Designing an antibody against a Sphingobacterium glutaredoxin

A phenylalanine in a surface loop, with an aspartate beside it, marks the site on this Sphingobacterium glutaredoxin where an antibody Fv is modelled to sit. Nothing here is measured: every structure and every effect on binding is a computational prediction.

The target: MARIIKFEKNDCVPCDQVSAYLDNKGISYERVNPFDEPELAVKFKVRTVPTVIVLNGEEIQHRIIGFKPQELEEAIAQ

The starting antibody: VH: EVQLQQSGPELVKPGASVKISCKASGYTFTGHHMNWVKQSHGKNLEWIGLINPDNGKTRYNQKFKGKATLTVDKSSRTAYMELLSLTSEDSAVYYCARGGKNSGEMDVWGAGTTVTVSS VL: DIQMTQTTSSLSASLGDRVTISCRASQDIEGYIHWYQQKPDGTVNLLIFYADELHSGVPSRFSGSGSGTDYSLTISNLEQEDIATYFCQQQFRAPWTFGGGTKLEIK

Predicted complex (target, then binder):
Amino acid sequence: MARIIKFEKNDCVPCDQVSAYLDNKGISYERVNPFDEPELAVKFKVRTVPTVIVLNGEEIQHRIIGFKPQELEEAIAQ
Amino acid sequence: EVQLQQSGPELVKPGASVKISCKASGYTFTGHHMNWVKQSHGKNLEWIGLINPDNGKTRYNQKFKGKATLTVDKSSRTAYMELLSLTSEDSAVYYCARGGKNSGEMDVWGAGTTVTVSS
Amino acid sequence: DIQMTQTTSSLSASLGDRVTISCRASQDIEGYIHWYQQKPDGTVNLLIFYADELHSGVPSRFSGSGSGTDYSLTISNLEQEDIATYFCQQQFRAPWTFGGGTKLEIK
Repeated sequence: MARIIKFEKNDCVPCDQVSAYLDNKGISYERVNPFDEPELAVKFKVRTVPTVIVLNGEEIQHRIIGFKPQELEEAIAQ
Repeated sequence: EVQLQQSGPELVKPGASVKISCKASGYTFTGHHMNWVKQSHGKNLEWIGLINPDNGKTRYNQKFKGKATLTVDKSSRTAYMELLSLTSEDSAVYYCARGGKNSGEMDVWGAGTTVTVSS
Repeated sequence: DIQMTQTTSSLSASLGDRVTISCRASQDIEGYIHWYQQKPDGTVNLLIFYADELHSGVPSRFSGSGSGTDYSLTISNLEQEDIATYFCQQQFRAPWTFGGGTKLEIK
């Protein structure tokens, strides 16, 4: 199973849009606030929210910045 | 307009404690982390820590653990820093600074609160 | 802790000059650096974030550059209002640390 991390914060409309998309598809993901967890944000080179990181082991398979349904669809189809 | 209004100057005795306030306006208070920064001798800047006003989660510079305590009051949109067991080393100007859209950049600063610890 | 070094503590320049202020990190910080201006009255303004991104409302004569351990802030056409002390700050690894500052004066 691929590991999916969604970097997010509150008061963020596109973050809510990503969550709605993933939840509708029944996709499990970790929620991380990069302002609470800056070490993770640096590790994955995340500077803005929302950002979805899809991992295979330690390798980044997909990086989706913003709410991008087509990119999300491709990432979860793997 | 985004503003951070800090409480006035403090003159305190060694061994006492002080609580500094930072009232936020013009933005969603819970949507931005609040940082605190110490400026000594009108020059050196040191990051004290930050607090997430949404959930109360804090991070401290290890140097200030046990010295500073960060809290928030959501209903009044106010962040607080309490400094304990004051010594002359704590005499400084203390700033609150709002975290911006990206973590760590401090995009709006308060005017500072001068704390003077007199013997 | 990551140490941020601004070797020039004080700098004098003439109106209209191009001024460059340097900041060196004790390790690679991958562009996780911000620049602040502190006016003589104590007012602090964000100028540049993530090495080269101009903060909203900051004049375009300010720019940032650099990578790895070496970063700089440039003022391309110095104005009287630019009298201030300039600080770099890294956000690569907590605790966030500041450079010692560079005080800019107009001669």

H: and L: mark the antibody's heavy and light chains, each numbered sequentially, and residues without a prefix belong to the target. Each variant is built on and compared with the template, the best design so far.

Is the variant with H: asparagine 52 to tyrosine and L: glycine 31 to leucine predicted to bind more strongly? No, it appears to bind far more weakly, with no reliable pose. H:Asn52 in CDR-H2 hydrogen-bonds to Asp36, while L:Gly31 in CDR-L1 only grazes Arg47. Either larger replacement might crowd the interface.

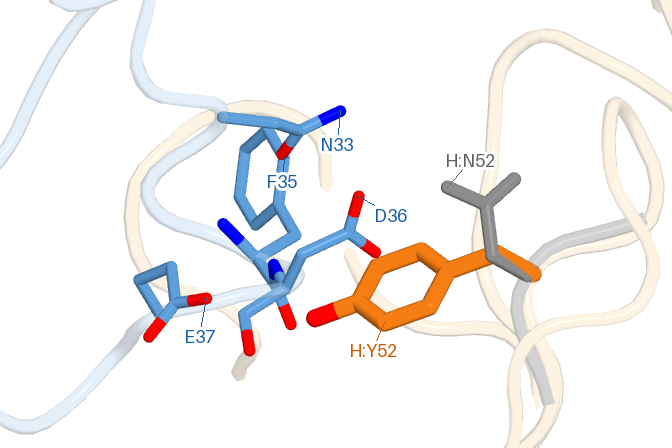
H: asparagine 52 to tyrosine, laid onto the template's pose near Phe35 and Asp36, with the old side chain gray, the new one orange and target residues blue. In every panel, a dashed line is a polar contact in that particular model; the description keeps to bonds found in a majority of the models.

Is binding preserved with H: histidine 33 to lysine? No, predicted binding is greatly reduced, and the pose becomes uncertain. H:His33 in CDR-H1 lies against Phe35 and hydrogen-bonds to Asp36. Lysine could in principle pair with the aspartate, but its flexible chain is probably a poor substitute for a compact ring.

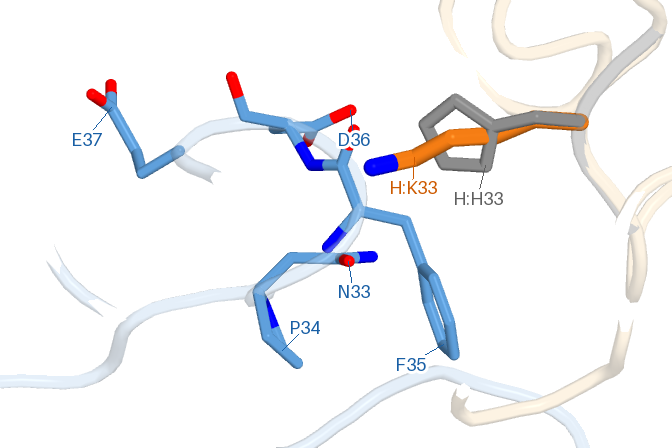
H: histidine 33 to lysine, laid onto the template's pose near Asn33, Phe35 and Asp36.

Is binding impaired by H: histidine 33 to phenylalanine with H: aspartate 54 to threonine? Yes, it is predicted to be severely impaired, again without a dependable pose. Phenylalanine keeps a ring but cannot hydrogen-bond to Asp36. H:Asp54, which rests on Asn10, changes too, so the blame cannot be divided.

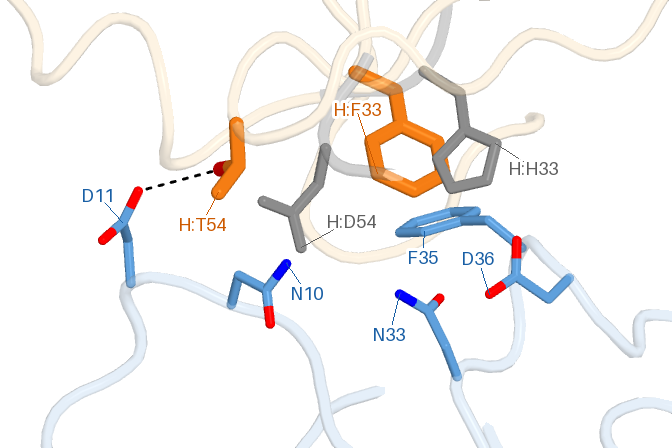
H: histidine 33 to phenylalanine and H: aspartate 54 to threonine, with Asn10, Phe35 and Asp36.

Should the H: arginine 59 to valine variant bind worse than the template? Yes, it is expected to bind worse. Valine in this CDR-H2 position still touches Pro38 but gives up the salt bridge to Glu39, and H:Thr28 loses its hydrogen bond to Asp11. The long, positive side chain seems to matter.

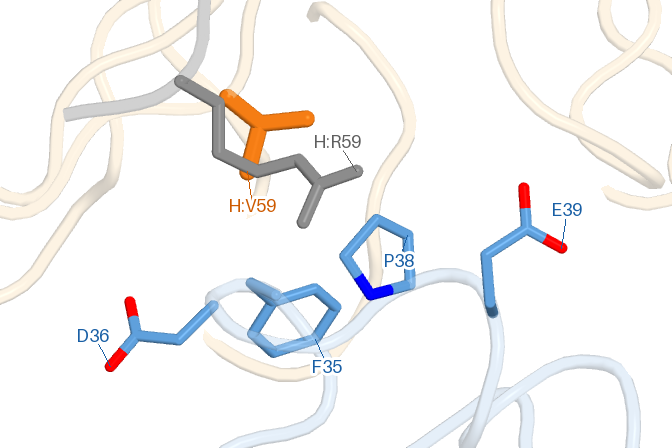
H: arginine 59 to valine, with Pro38 and Glu39.

Do H: lysine 101 to phenylalanine and H: asparagine 102 to leucine strengthen predicted binding? No, it appears much weaker, and no trustworthy pose emerges. In CDR-H3, H:Lys101 has no stable contact and H:Asn102 only brushes Phe35, Arg47 and Thr48. Such faint contacts do not explain the loss.

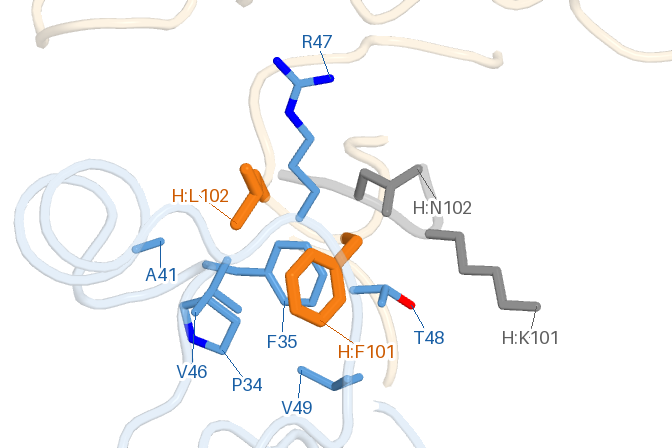
H: lysine 101 to phenylalanine and H: asparagine 102 to leucine, laid onto the template's pose near Phe35, Arg47 and Thr48.

Does binding survive H: asparagine 102 to aspartate with L: phenylalanine 92 to leucine? No, it falls sharply in the prediction. H:Asp102 settles against Thr48, and L:Leu92 in CDR-L3 still meets Val42. The new charge or the missing ring could be responsible, but the contacts show no clear cause.

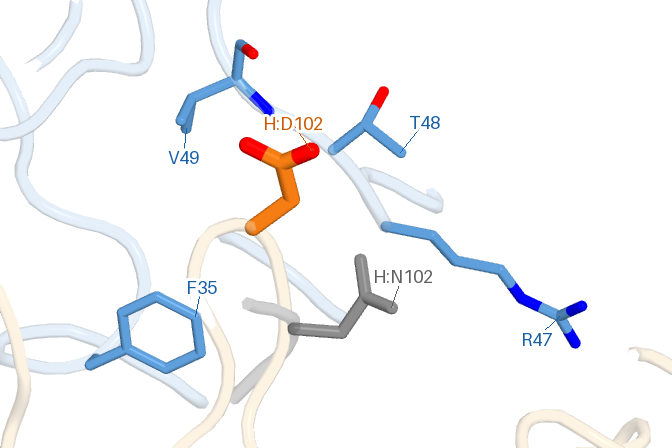
H: asparagine 102 to aspartate, with Phe35, Arg47 and Thr48.

Is binding impaired by H: histidine 33 to proline with L: glutamate 30 to glutamine? Yes, the prediction is that it is impaired. L:Gln30 retains the backbone hydrogen bond to Arg47. Proline keeps contact with Phe35 but cannot bond to Asp36, a plausible cause, although both mutations may contribute.

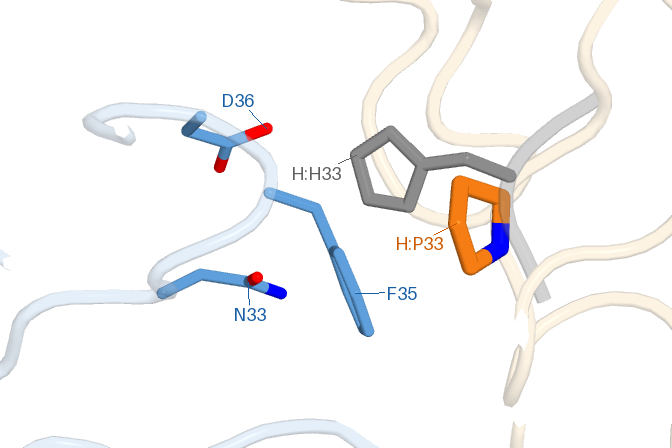
H: histidine 33 to proline, with Phe35 and Asp36.

Should we expect worse binding from H: threonine 28 to lysine with H: threonine 30 to asparagine? No, it should be about the same. In CDR-H1, lysine trades a hydrogen bond with Asp11 for a salt bridge, while position 30 loses its backbone bond to Asn10. H:Asp54 gains a bond to Asn10 and H:Asn55 loses one to Asp36. The exchanges seem to cancel, and the template stays.

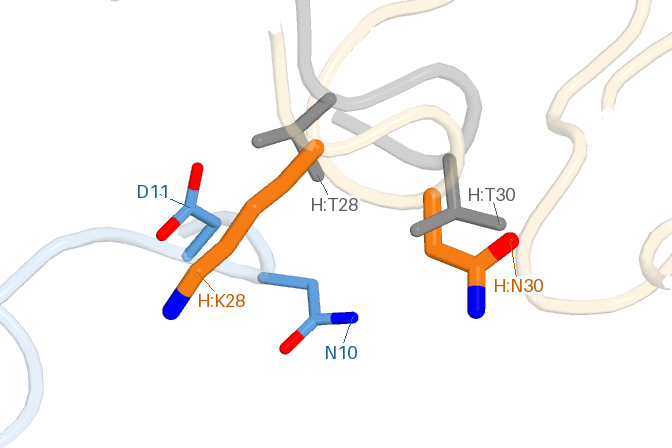
H: threonine 28 to lysine and H: threonine 30 to asparagine, with Asn10 and Asp11.

Is the variant with L: tyrosine 32 to valine and L: tryptophan 96 to isoleucine predicted to bind more strongly? No, it appears far weaker and cannot be placed reliably. L:Tyr32 in CDR-L1 covers Val42 and Arg47, and L:Trp96 in CDR-L3 covers Pro38. Shrinking both rings probably removes too much packing surface.

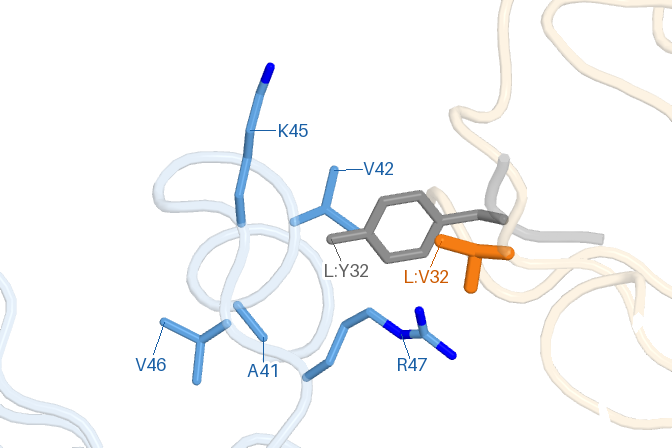
L: tyrosine 32 to valine, with Val42 and Arg47.

Is binding preserved with H: lysine 101 to histidine and L: tyrosine 32 to tryptophan? It is predicted to be preserved and improved, so this becomes the template. Where lysine had no firm partner, H:His101 hydrogen-bonds to Lys9 and the Asp11 backbone and lies against Cys12. The broader L:Trp32 keeps Val42 and Arg47 and also reaches Ala41, Lys45 and Val46. Either mutation, or both, may supply the gain.

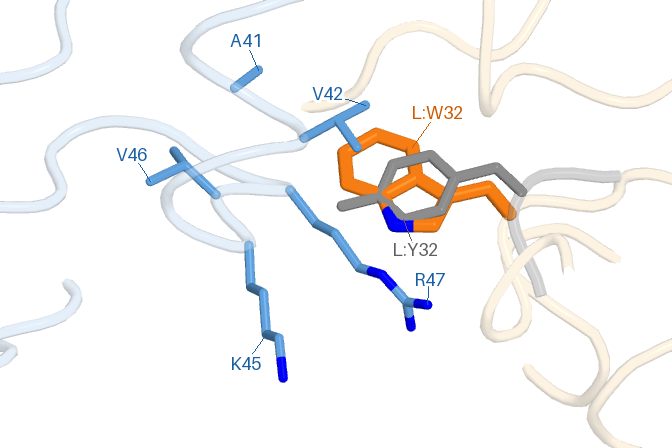
L: tyrosine 32 to tryptophan, with Ala41, Val42, Lys45, Val46 and Arg47.

Is binding impaired by L: tryptophan 32 to phenylalanine? Yes, heavily, according to the prediction. The smaller ring holds Lys45 and Arg47 but lets go of Ala41, Val42 and Val46, while H:Thr28 and H:Thr30 lose their hydrogen bonds to Asp11 and Asn10. This lone mutation suggests that tryptophan's breadth matters, beyond simply being aromatic.

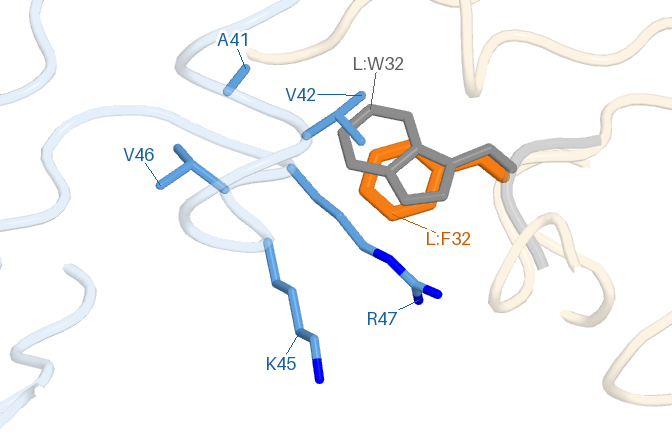
L: tryptophan 32 to phenylalanine, with Ala41, Val42, Lys45, Val46 and Arg47.

Should the H: histidine 101 to tyrosine variant bind worse? No, it is expected to match the template, which keeps its histidine. Tyrosine preserves the Asp11 backbone bond and the Cys12 contact, and leans on Lys9 instead of hydrogen-bonding to it. Either polar ring seems to serve.

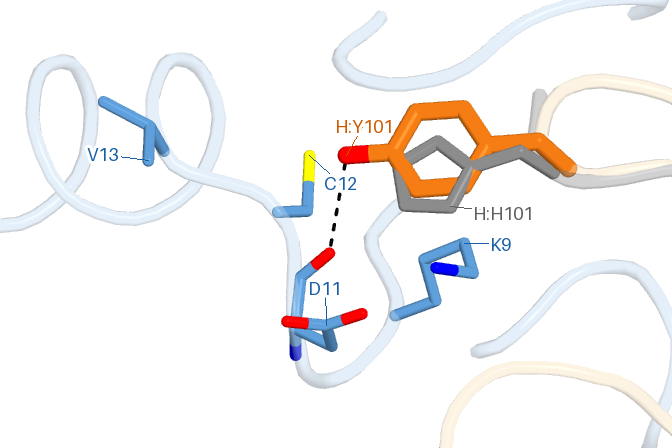
H: histidine 101 to tyrosine, with Lys9, Asp11 and Cys12.

Is the H: glycine 104 to proline variant predicted to bind more strongly? Yes, it appears to, and the mutation is carried forward. Glycine scarcely reaches Phe35, whereas proline packs against it and may also stiffen CDR-H3. H:Arg59 gains a hydrogen bond to the Asp36 backbone and H:His101 gains one to Asp11, while those from H:Thr28 and H:Thr30 disappear.

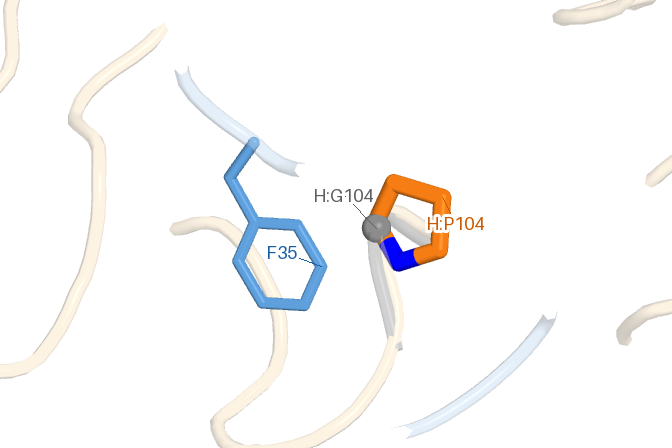
H: glycine 104 to proline, with Phe35.

Is binding preserved with L: phenylalanine 92 to tyrosine? Yes, predicted binding is essentially preserved, and the template is unchanged. Both rings rest on Val42, and the added hydroxyl finds no target partner. H:His101 loses its recently gained bond to Asp11 at little apparent cost.

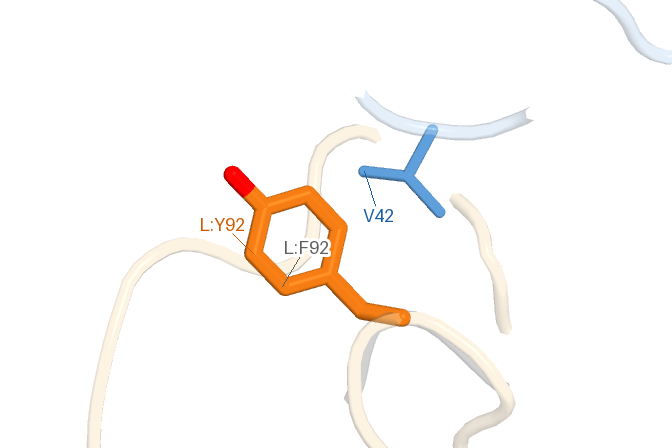
L: phenylalanine 92 to tyrosine, with Val42.

Is binding impaired by H: glycine 99 to leucine with H: asparagine 102 to phenylalanine? Not at all; it is predicted to be enhanced, and both mutations join the template. H:Leu99 reaches Phe35, where glycine had no lasting contact. H:Asn102, by now making a backbone bond to Thr48, gives way to a ring that nestles against Cys12, Pro14 and Val49, with a backbone-to-backbone bond to Val49. The pair's nonpolar packing seems to outweigh the loss of hydrogen bonds from H:Asn55 to Asp36 and H:His101 to Asp11.

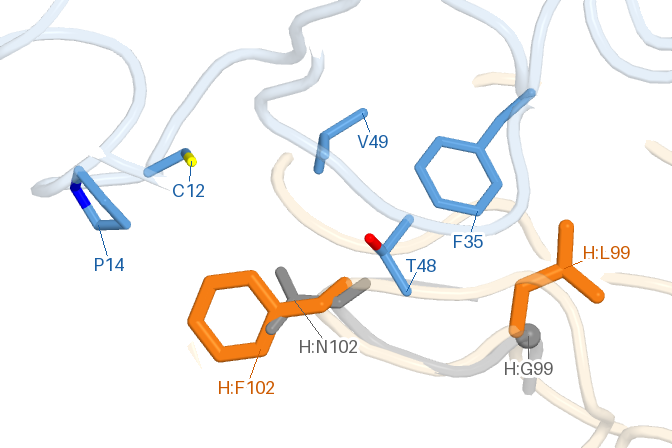
H: asparagine 102 to phenylalanine and H: glycine 99 to leucine, with Cys12, Pro14, Phe35 and Val49.

Should H: glycine 31 to threonine with L: glutamate 30 to tyrosine make binding worse? Yes, it is expected to be far worse. H:Thr31 in CDR-H1 keeps the backbone bond to Lys9 and adds packing and a hydrogen bond with Asp11, which H:Thr28 no longer touches. L:Tyr30 keeps the backbone bond to Arg47 but forfeits the salt bridge that glutamate makes with Lys45 in this template. Lost charge pairing or crowding near Asp11 could be the cause.

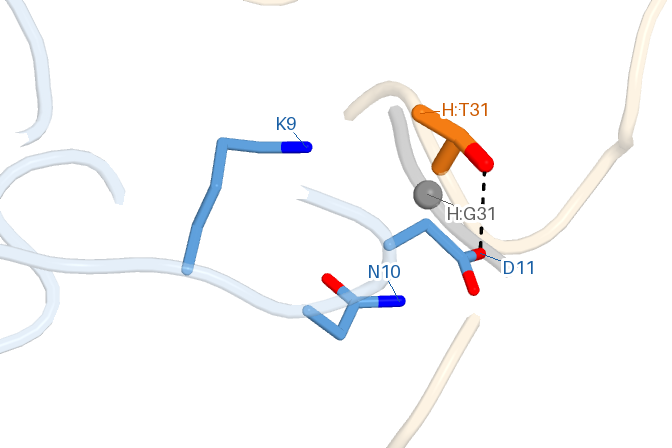
H: glycine 31 to threonine, with Lys9, Asn10 and Asp11.

Is the variant with H: aspartate 54 to asparagine and L: tryptophan 32 to leucine predicted to bind more strongly? No, it appears to bind much more weakly. H:Asn54 still rests on Asn10, but L:Leu32 merely skims Val42 and Arg47, and L:Trp96 loses Pro38. Given the earlier result with phenylalanine at position 32, losing tryptophan is the likelier cause.

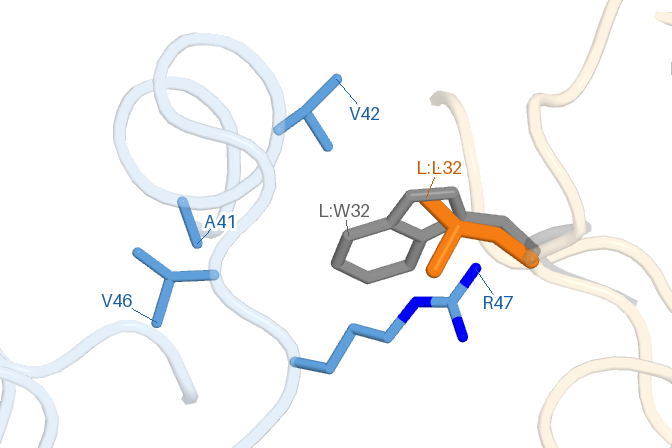
L: tryptophan 32 to leucine, with Ala41, Val42, Val46 and Arg47.

The best design overall carries H:Leu99, H:His101, H:Phe102, H:Pro104 and L:Trp32. It is predicted to bind far better than the starting antibody, with a confidently modelled interface.

Its sequence: VH: EVQLQQSGPELVKPGASVKISCKASGYTFTGHHMNWVKQSHGKNLEWIGLINPDNGKTRYNQKFKGKATLTVDKSSRTAYMELLSLTSEDSAVYYCARLGHFSPEMDVWGAGTTVTVSS VL: DIQMTQTTSSLSASLGDRVTISCRASQDIEGWIHWYQQKPDGTVNLLIFYADELHSGVPSRFSGSGSGTDYSLTISNLEQEDIATYFCQQQFRAPWTFGGGTKLEIK

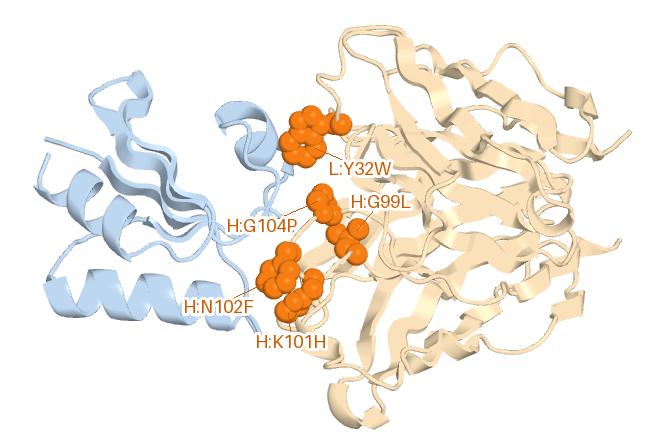
The final complex, with the target pale blue, the antibody pale orange and the side chains that differ from the start as orange spheres.

The predictions favor a binder that surrounds Phe35 with H:His33, H:Leu99 and H:Pro104 while offering hydrogen bonds to Asp36 from H:His33 and H:Asn52. They favor tryptophan at L:32, spread over Ala41, Val42, Val46 and Arg47, and a polar ring at H:101 beside the Asp11 backbone. Phenylalanine at H:102 appears to suit Cys12, Pro14 and Val49, though it is tested only alongside H:Leu99. Rings at L:92 and L:96 cover Val42 and Pro38, and complementary charges pair H:Arg59 with Glu39 and L:Glu30 with Lys45.

The clearest predicted penalties come from shrinking L:Trp32, replacing H:His33 and exchanging H:Arg59 for valine. Bulkier residues at H:31, H:52 and L:31 also call for caution, although each is tried only with another mutation.